The target is a cupin domain-containing protein from Deinococcus.

Target sequence: MSIKTELSPVHLLELAAQASELPWQHVASHGADHRVRLSVTHGAGVWHHHPNTSETFVVLEGTLHLEFEAGPAVTLKAGDLLCVPQGVVHRSRSEERCVSLSVETLAPEVVLEPHLETHLEDNI

Starting nanobody (VHH) binder, numbered sequentially like the target: EVQLVESGGGLVQAGGSLRLSCVASGIDIKNHPLAWYRQPPGNERDWVATIQKDKTYYADSVKGRFTVSRDNAKNTLYLQMNSLEPEDTATYYCWDYTDFIWGQGTLVTVSS

The predicted pose of the binder on its target:
């Protein structure tokens, strides 16, 4: 609970509508031991993993494909959630504009996996 | 506050060289994967180069001409650009994959 008793919602979709360059990301909320990051994306992200956190994806608008180094891709539609465990190598992809949340530790680390990139010039 | 600030852009003749700097403040970038991107006039941002630890990666269009490096003591990422061509004209941005932040950009104009 906020030390001051004023609690105000974050209007995520209104905030996402302000994204002018993609990919766009913004930390929308901090908890005591986690943060909620809002993303607006189109196209493919980079192959990577997080050595110190799981990453829970929640799709708000559009469709997000999560691709994995080992195993089949998972498609998330608006309203879907998937937790990607710590250390799991993945990337996101969307054919059209996608708005999503990531719930993760306060200071997530990122390790890129460039050897998995078919064409490095498609990185964002 | 965490920020990245690029500098070193300017007007240069084709065949010339420039060195761009990206100074980070509010964070230690020593272990962060970092990249340079560029946005040509009227186009999308294109990836240029990435550094992760002791490994460097380059877009095909800049291989052999550009070198990315970092100076951890100065908390600074560099891009050495040699043999510049008019097609290299763009606003150059640094990117931090760990903190999800862009710099403000520095304009490079290569005249023929």
């Amino acid at each position: 609970m906020s030390i001051k008793t004023e609690l105000s919602p974050v209007h995520l979709l209104e905030l996402a509508a302000q994204a002018s360059e993609l990919p766009w990301q913004h930390v929308a909320s901090h908890g005591a031991d986690h943060r909620v990051r809002l993303s607006v994306t189109h196209g493919a992200g980079v192959w990577h993993h997080h050595p110190n956190t799981s990453e829970t994806f929640v799709v708000l608008e559009g469709t997000l494909h999560l691709e994995f180094e080992a195993g089949p891709a998972v498609t998330l539609k608006a309203g879907d959630l998937l937790c990607v465990p710590q250390g799991v190598v993945h990337r996101s992809r969307s054919e059209e504009r996608c708005v999503s949340l990531s719930v993760e530790t306060l200071a997530p680390e990122v390790v890129l996996e460039p050897h998995l990139e078919t064409h490095l010039e498609d990185n964002i | 506050e965490v920020q990245l600030v690029e500098s070193g852009g300017g007007l240069v003749q084709a065949g010339g060289s420039l060195r761009l700097s990206c100074v980070a403040s509010g964070i230690d970038i020593k272990n962060h994967p970092l990249a340079w991107y560029r946005q040509p006039p009227g186009n999308e941002r294109d990836w240029v180069a990435t550094i992760q630890k002791d490994k460097t990666y380059y877009a095909d269009s800049v291989k052999g001409r550009f070198t990315v490096s970092r100076d951890n003591a100065k908390n600074t990422l560099y891009l050495q650009m040699n043999s510049l061509e008019p097609e290299d004209t763009a606003t150059y941005y640094c990117w931090d994959y760990t903190d999800f932040i862009w710099g403000q950009g520095t304009l490079v104009t290569v005249s023929s």

Everything said here about structures and binding comes from computed predictions, not from measurement.

## Trial 1: Positions 52 and 59

What does Gln52Met/Ala59Tyr, in the binder's CDR2, do to the starting design? It is predicted to be severely damaging, so the start remains the reference. Gln52 rests against target Leu112 and hydrogen-bonds to its backbone, while Ala59 touches target Glu121. Methionine lacks glutamine's polar amide, and tyrosine may crowd Glu121. The variant cannot be placed reliably on the target, so these explanations are inferences.

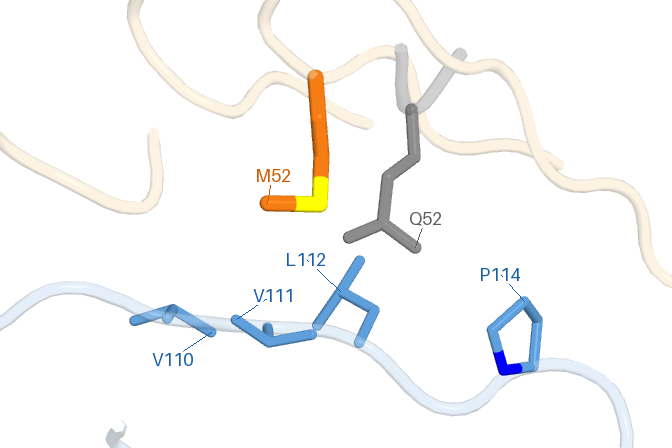
Gln52Met near target Val110, Val111, Leu112 and Pro114, with the old side chain gray, the new one orange and target residues blue. These views use one predicted model apiece and draw its polar contacts as dashes; the text counts only contacts that most of the models share.

## Trial 2: Positions 31 and 53

How about Asn31Arg/Lys53Gly, in CDR1 and CDR2? This pair is predicted to be advantageous and becomes the reference. Neither original residue has a steady target contact, nor does Gly53, but the long, positive Arg31 forms a salt bridge with target Glu109. In CDR3, Thr98 gains contact with target Val110, while Tyr97 loses target Val46 and Phe100 loses target Arg37. The salt bridge plausibly helps, though neither mutation is tested alone.

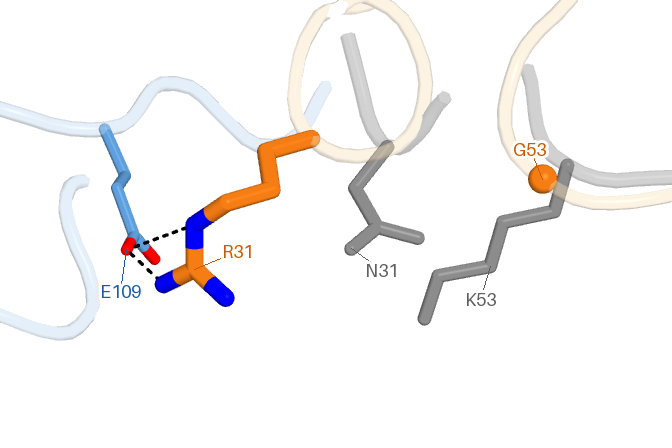
Asn31Arg/Lys53Gly with target Glu109.

## Trial 3: Positions 59 and 97

Where does Ala59Tyr/Tyr97Phe lead? The prediction is that it is highly damaging, leaving no dependable binding arrangement. In the reference, Tyr97 lies against target Leu112 and Ile124. Phenylalanine keeps the ring and drops only the hydroxyl, so the much larger change beside target Glu121 could be responsible, but the two cannot be separated.

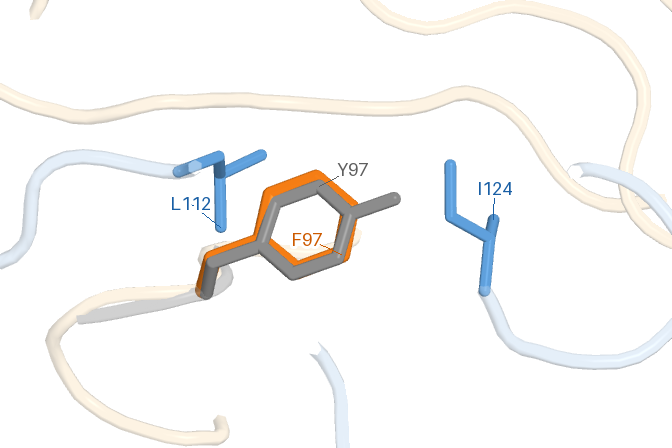
Tyr97Phe, overlaid on the reference pose, with target Leu112 and Ile124.

## Trial 4: Positions 97 and 100

What happens with Tyr97Arg/Phe100Leu, both in CDR3? Replacing these aromatics is predicted to be very damaging, and the binder's position becomes uncertain. Arginine brings charge where Tyr97 meets the nonpolar target residues Leu112 and Ile124, probably a poor match. Leucine also removes the flat ring that Phe100 sets against target Gln25.

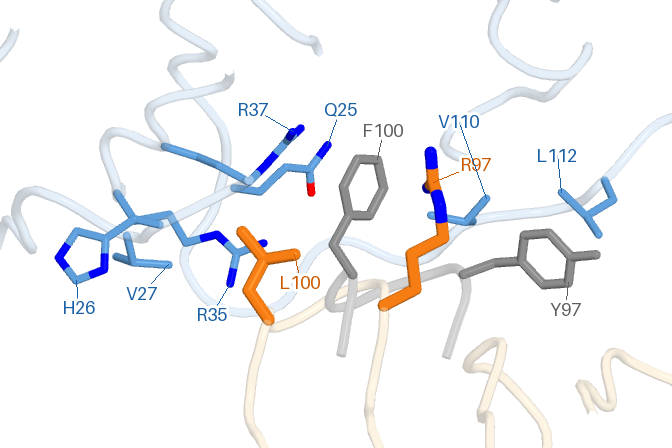
Tyr97Arg/Phe100Leu near target Gln25, Arg37, Val110 and Leu112.

## Trial 5: Positions 59 and 97

And Ala59Leu/Tyr97Trp? Here the predicted effect is severely damaging, with no convincing complex. Both side chains grow, one beside target Glu121 and the other against target Leu112 and Ile124. Added hydrophobic surface helps only where it fits, and either site may lack room.

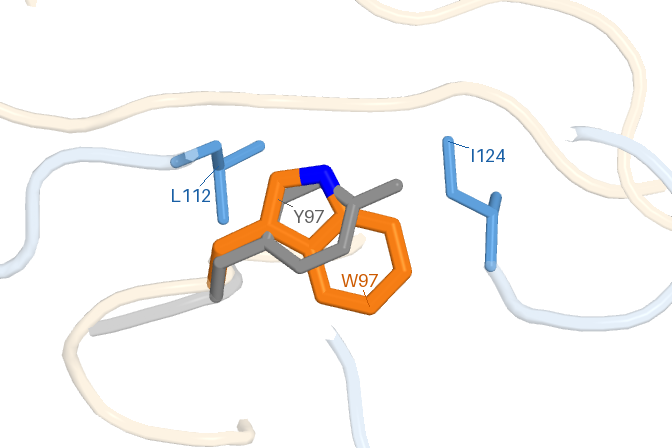
Tyr97Trp, superimposed on the reference pose, beside target Leu112 and Ile124.

## Trial 6: Positions 59 and 97

How does Ala59Asn/Tyr97Met fare? It too is predicted to be strongly damaging. Asparagine could in principle hydrogen-bond to target Glu121, and methionine could suit target Leu112 and Ile124, yet no reliable fit emerges. Shape may matter as well as chemistry: asparagine is larger than alanine, and flexible methionine lacks tyrosine's rigid face.

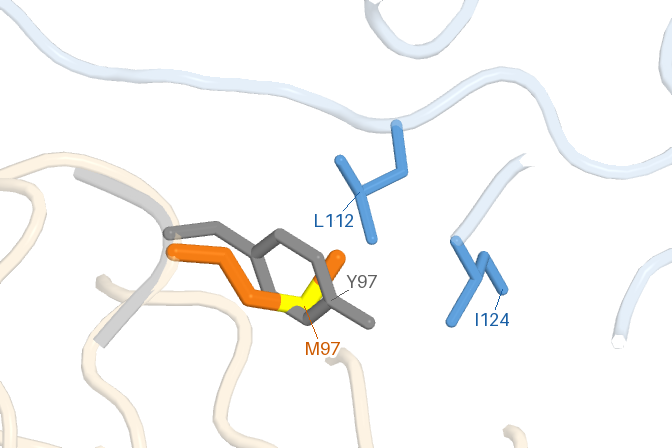
Tyr97Met, laid onto the reference pose, with target Leu112 and Ile124.

## Trial 7: Positions 33 and 97

What should we expect from Pro33Lys/Tyr97Asn? The combination is predicted to be very damaging, and the docking is unresolved. CDR1's Pro33 sits against target Val110 and Leu112, and Tyr97 shares that leucine. Charged and polar replacements probably leave this nonpolar patch poorly covered, and losing proline may loosen the loop.

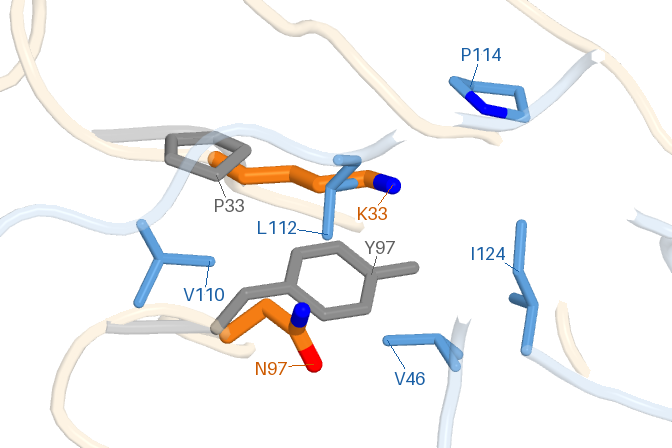
Pro33Lys/Tyr97Asn on the reference pose, near target Val110, Leu112 and Ile124.

## Trial 8: Positions 31 and 97

What follows from Arg31Lys/Tyr97Lys? A severely damaging result is predicted, without a trustworthy placement. Lysine keeps the charge that Arg31 offers target Glu109, albeit with less reach. Exchanging Tyr97's ring for a charge beside target Leu112 and Ile124 seems the likelier problem.

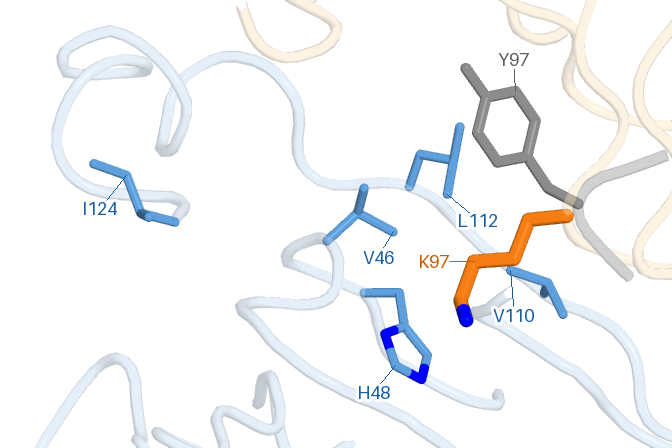
Tyr97Lys near target Val46, Val110, Leu112 and Ile124.

## Trial 9: Positions 59 and 98

Now, what about Ala59Trp/Thr98Ser? These mutations are predicted to be highly damaging, and the binder finds no clear seat. Tryptophan puts the largest side chain where a methyl group meets target Glu121, risking a clash. Serine removes threonine's methyl, which may contribute to the contact with target Val110.

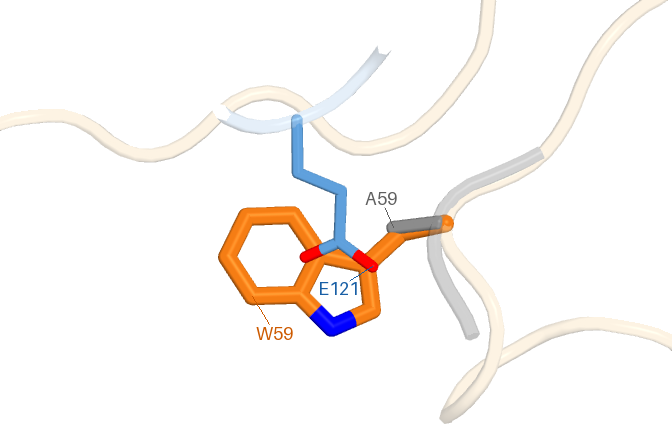
Ala59Trp, overlaid on the reference pose, beside target Glu121.

## Trial 10: Positions 98 and 100

How does CDR3 respond to Thr98Asp/Phe100Asn? The change is predicted to be strongly damaging, leaving the binding mode in doubt. Aspartate brings negative charge to the contact with target Val110, next in sequence to the acidic Glu109, which is probably unfavorable. Asparagine offers target Gln25 less surface than Phe100 does.

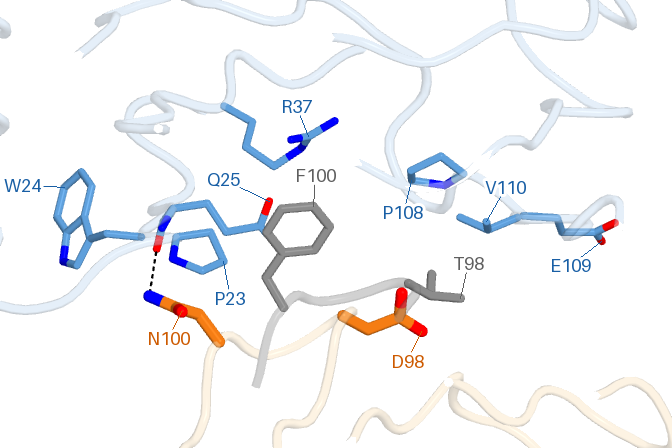
Thr98Asp/Phe100Asn near target Gln25, Arg37, Glu109 and Val110.

## Trial 11: Positions 31 and 33

What does Arg31Ser/Pro33Val do in CDR1? According to the prediction, it is very damaging, and no credible pose remains. Short, neutral serine cannot reproduce the salt bridge to target Glu109. Valine is nonpolar enough for target Val110 and Leu112, but lacks proline's backbone constraint. Either loss could matter.

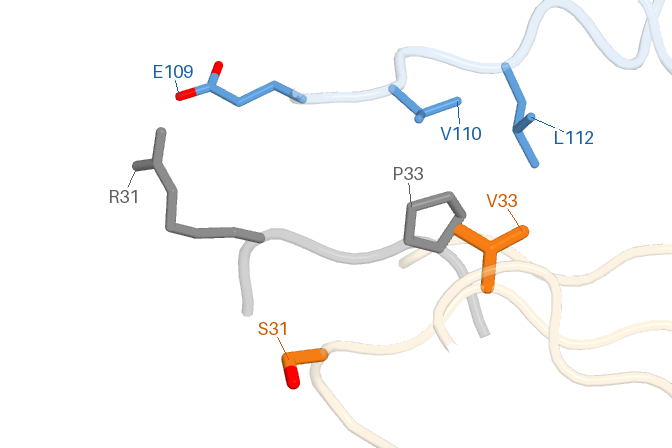
Arg31Ser/Pro33Val with target Glu109, Val110 and Leu112.

## Trial 12: Positions 52 and 99

What comes of Gln52Trp/Asp99Leu? The pair is predicted to be severely damaging, with the complex poorly defined. In the reference, Gln52 touches target Val111 and Leu112 and bonds to the latter's backbone, an arrangement bulky tryptophan may not preserve. Asp99 bonds to target Gln25 through its own backbone, which leucine retains, so the contacts do not explain any harm there.

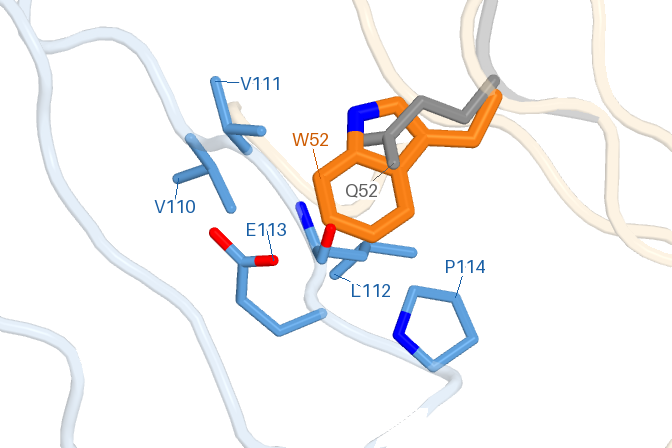
Gln52Trp, laid onto the reference pose, near target Val110, Val111, Leu112 and Pro114.

## Trial 13: Positions 57 and 97

How would Tyr57Ala/Tyr97Phe compare? It is predicted to be highly damaging, again without a dependable placement. CDR2's Tyr57 covers target Pro114 and Leu120, which alanine is probably too short to reach. Tyr97Phe, against target Leu112 and Ile124, recurs from trial 3, so the missing hydroxyl may also matter.

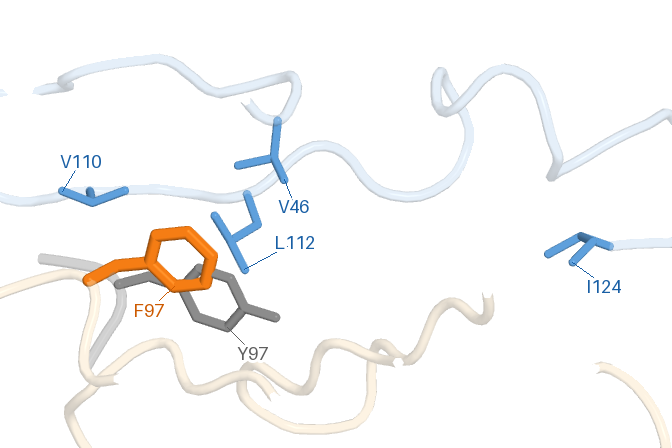
Tyr97Phe near target Val46, Val110, Leu112 and Ile124.

## Trial 14: Positions 52 and 97

What is the effect of Gln52Thr/Tyr97Ser? Shortening both residues is predicted to be very damaging, and the model settles on no convincing fit. Threonine may fall short of target Leu112's backbone, while serine cannot supply Tyr97's broad surface against target Leu112 and Ile124.

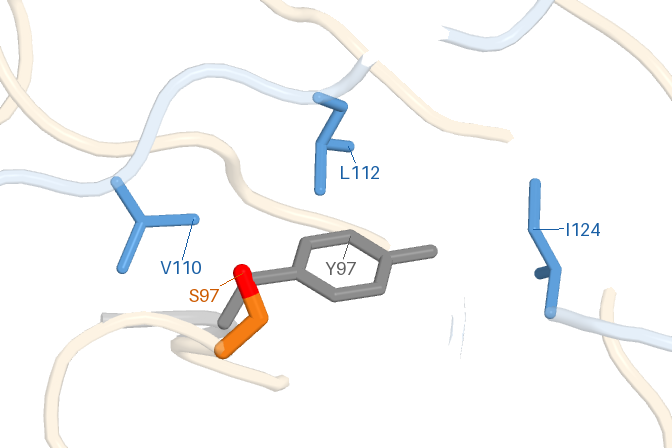
Tyr97Ser, superimposed on the reference pose, with target Val110, Leu112 and Ile124.

## Trial 15: Positions 31 and 59

Where does Arg31His/Ala59Tyr leave us? With a variant whose mutations are predicted to be strongly damaging and whose position is unclear. Histidine, shorter and mostly neutral, is a doubtful partner for target Glu109. Tyrosine again adds bulk beside target Glu121; every enlargement of Ala59 accompanies a large setback, though always with another mutation.

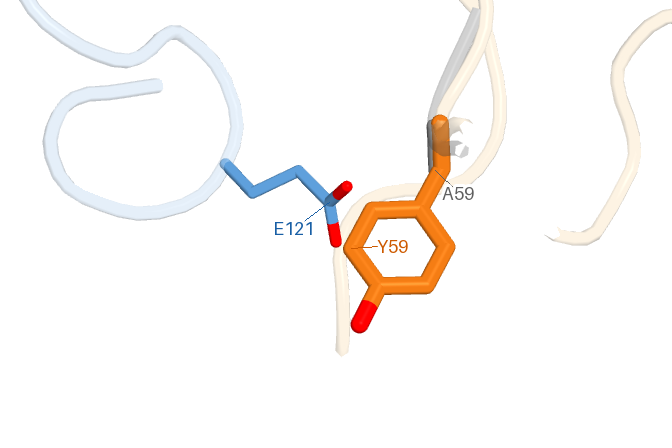
Ala59Tyr, overlaid on the reference pose, beside target Glu121.

## Trial 16: Positions 57 and 100

What do we get from Tyr57Leu/Phe100Lys? This pair is predicted to be advantageous and becomes the reference. Leu57 keeps a nonpolar contact with target Pro114 but gives up Leu120. Lys100 still lies against target Gln25, although its charge sits near the likewise positive target Arg37. Ala59 also loses contact with target Glu121. These contacts do not explain the gain, but they suggest that neither position 57 nor 100 needs a ring.

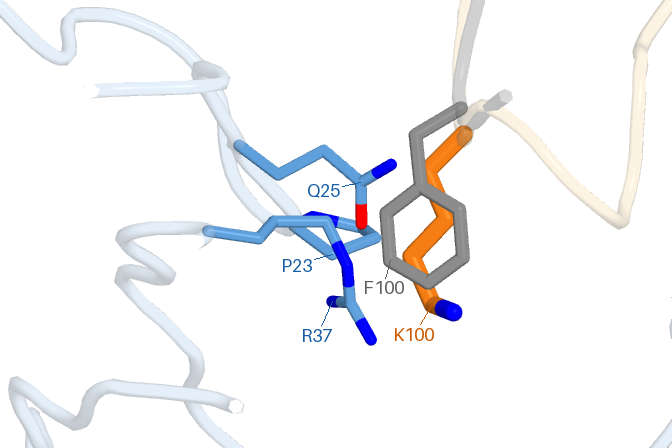
Phe100Lys with target Pro23, Gln25 and Arg37.

## What the target wants

The best design carries Asn31Arg/Lys53Gly/Tyr57Leu/Phe100Lys. Its interface is modelled confidently, and it is predicted to be far better than the start.

Final sequence: EVQLVESGGGLVQAGGSLRLSCVASGIDIKRHPLAWYRQPPGNERDWVATIQGDKTLYADSVKGRFTVSRDNAKNTLYLQMNSLEPEDTATYYCWDYTDKIWGQGTLVTVSS

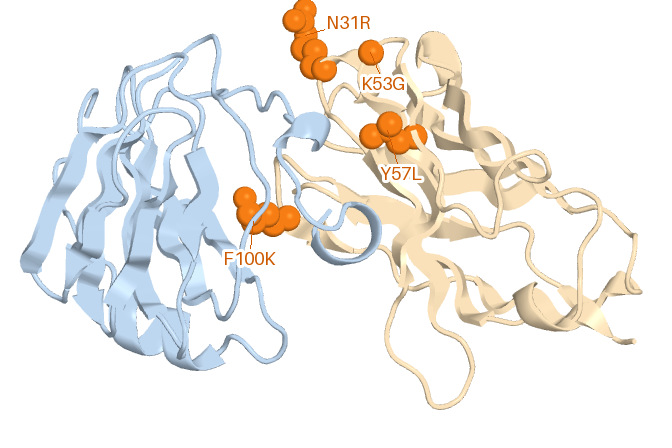
The final complex, target pale blue and binder pale orange, with side chains that differ from the start as orange spheres.

The predictions favor covering the target's Glu109 to Leu112 loop with binder Arg31 for the charge, Pro33 and Thr98 for the nonpolar surface, and Gln52 for the backbone hydrogen bond. They favor keeping binder Tyr97, which contacts target Leu112 and Ile124 and, in the final design, bonds to Ile124's backbone.

The binder's unmutated Tyr37, Trp47, Thr50 and Asp60 hold the target's Leu120, Glu121 and Ile124, though Asp60 brings like charge near Glu121. Binder Thr98 and Asp99 make backbone hydrogen bonds to target Gln25. At the edges, nonpolar Leu57 and long Lys100 are favored together, as is Gly53 alongside Arg31.

The predictions argue against enlarging binder Ala59, replacing Gln52 or Tyr97, giving up Arg31, or placing charge against the target's Val110, Leu112 and Ile124. Because every trial changes two residues, each preference for a single position remains an inference.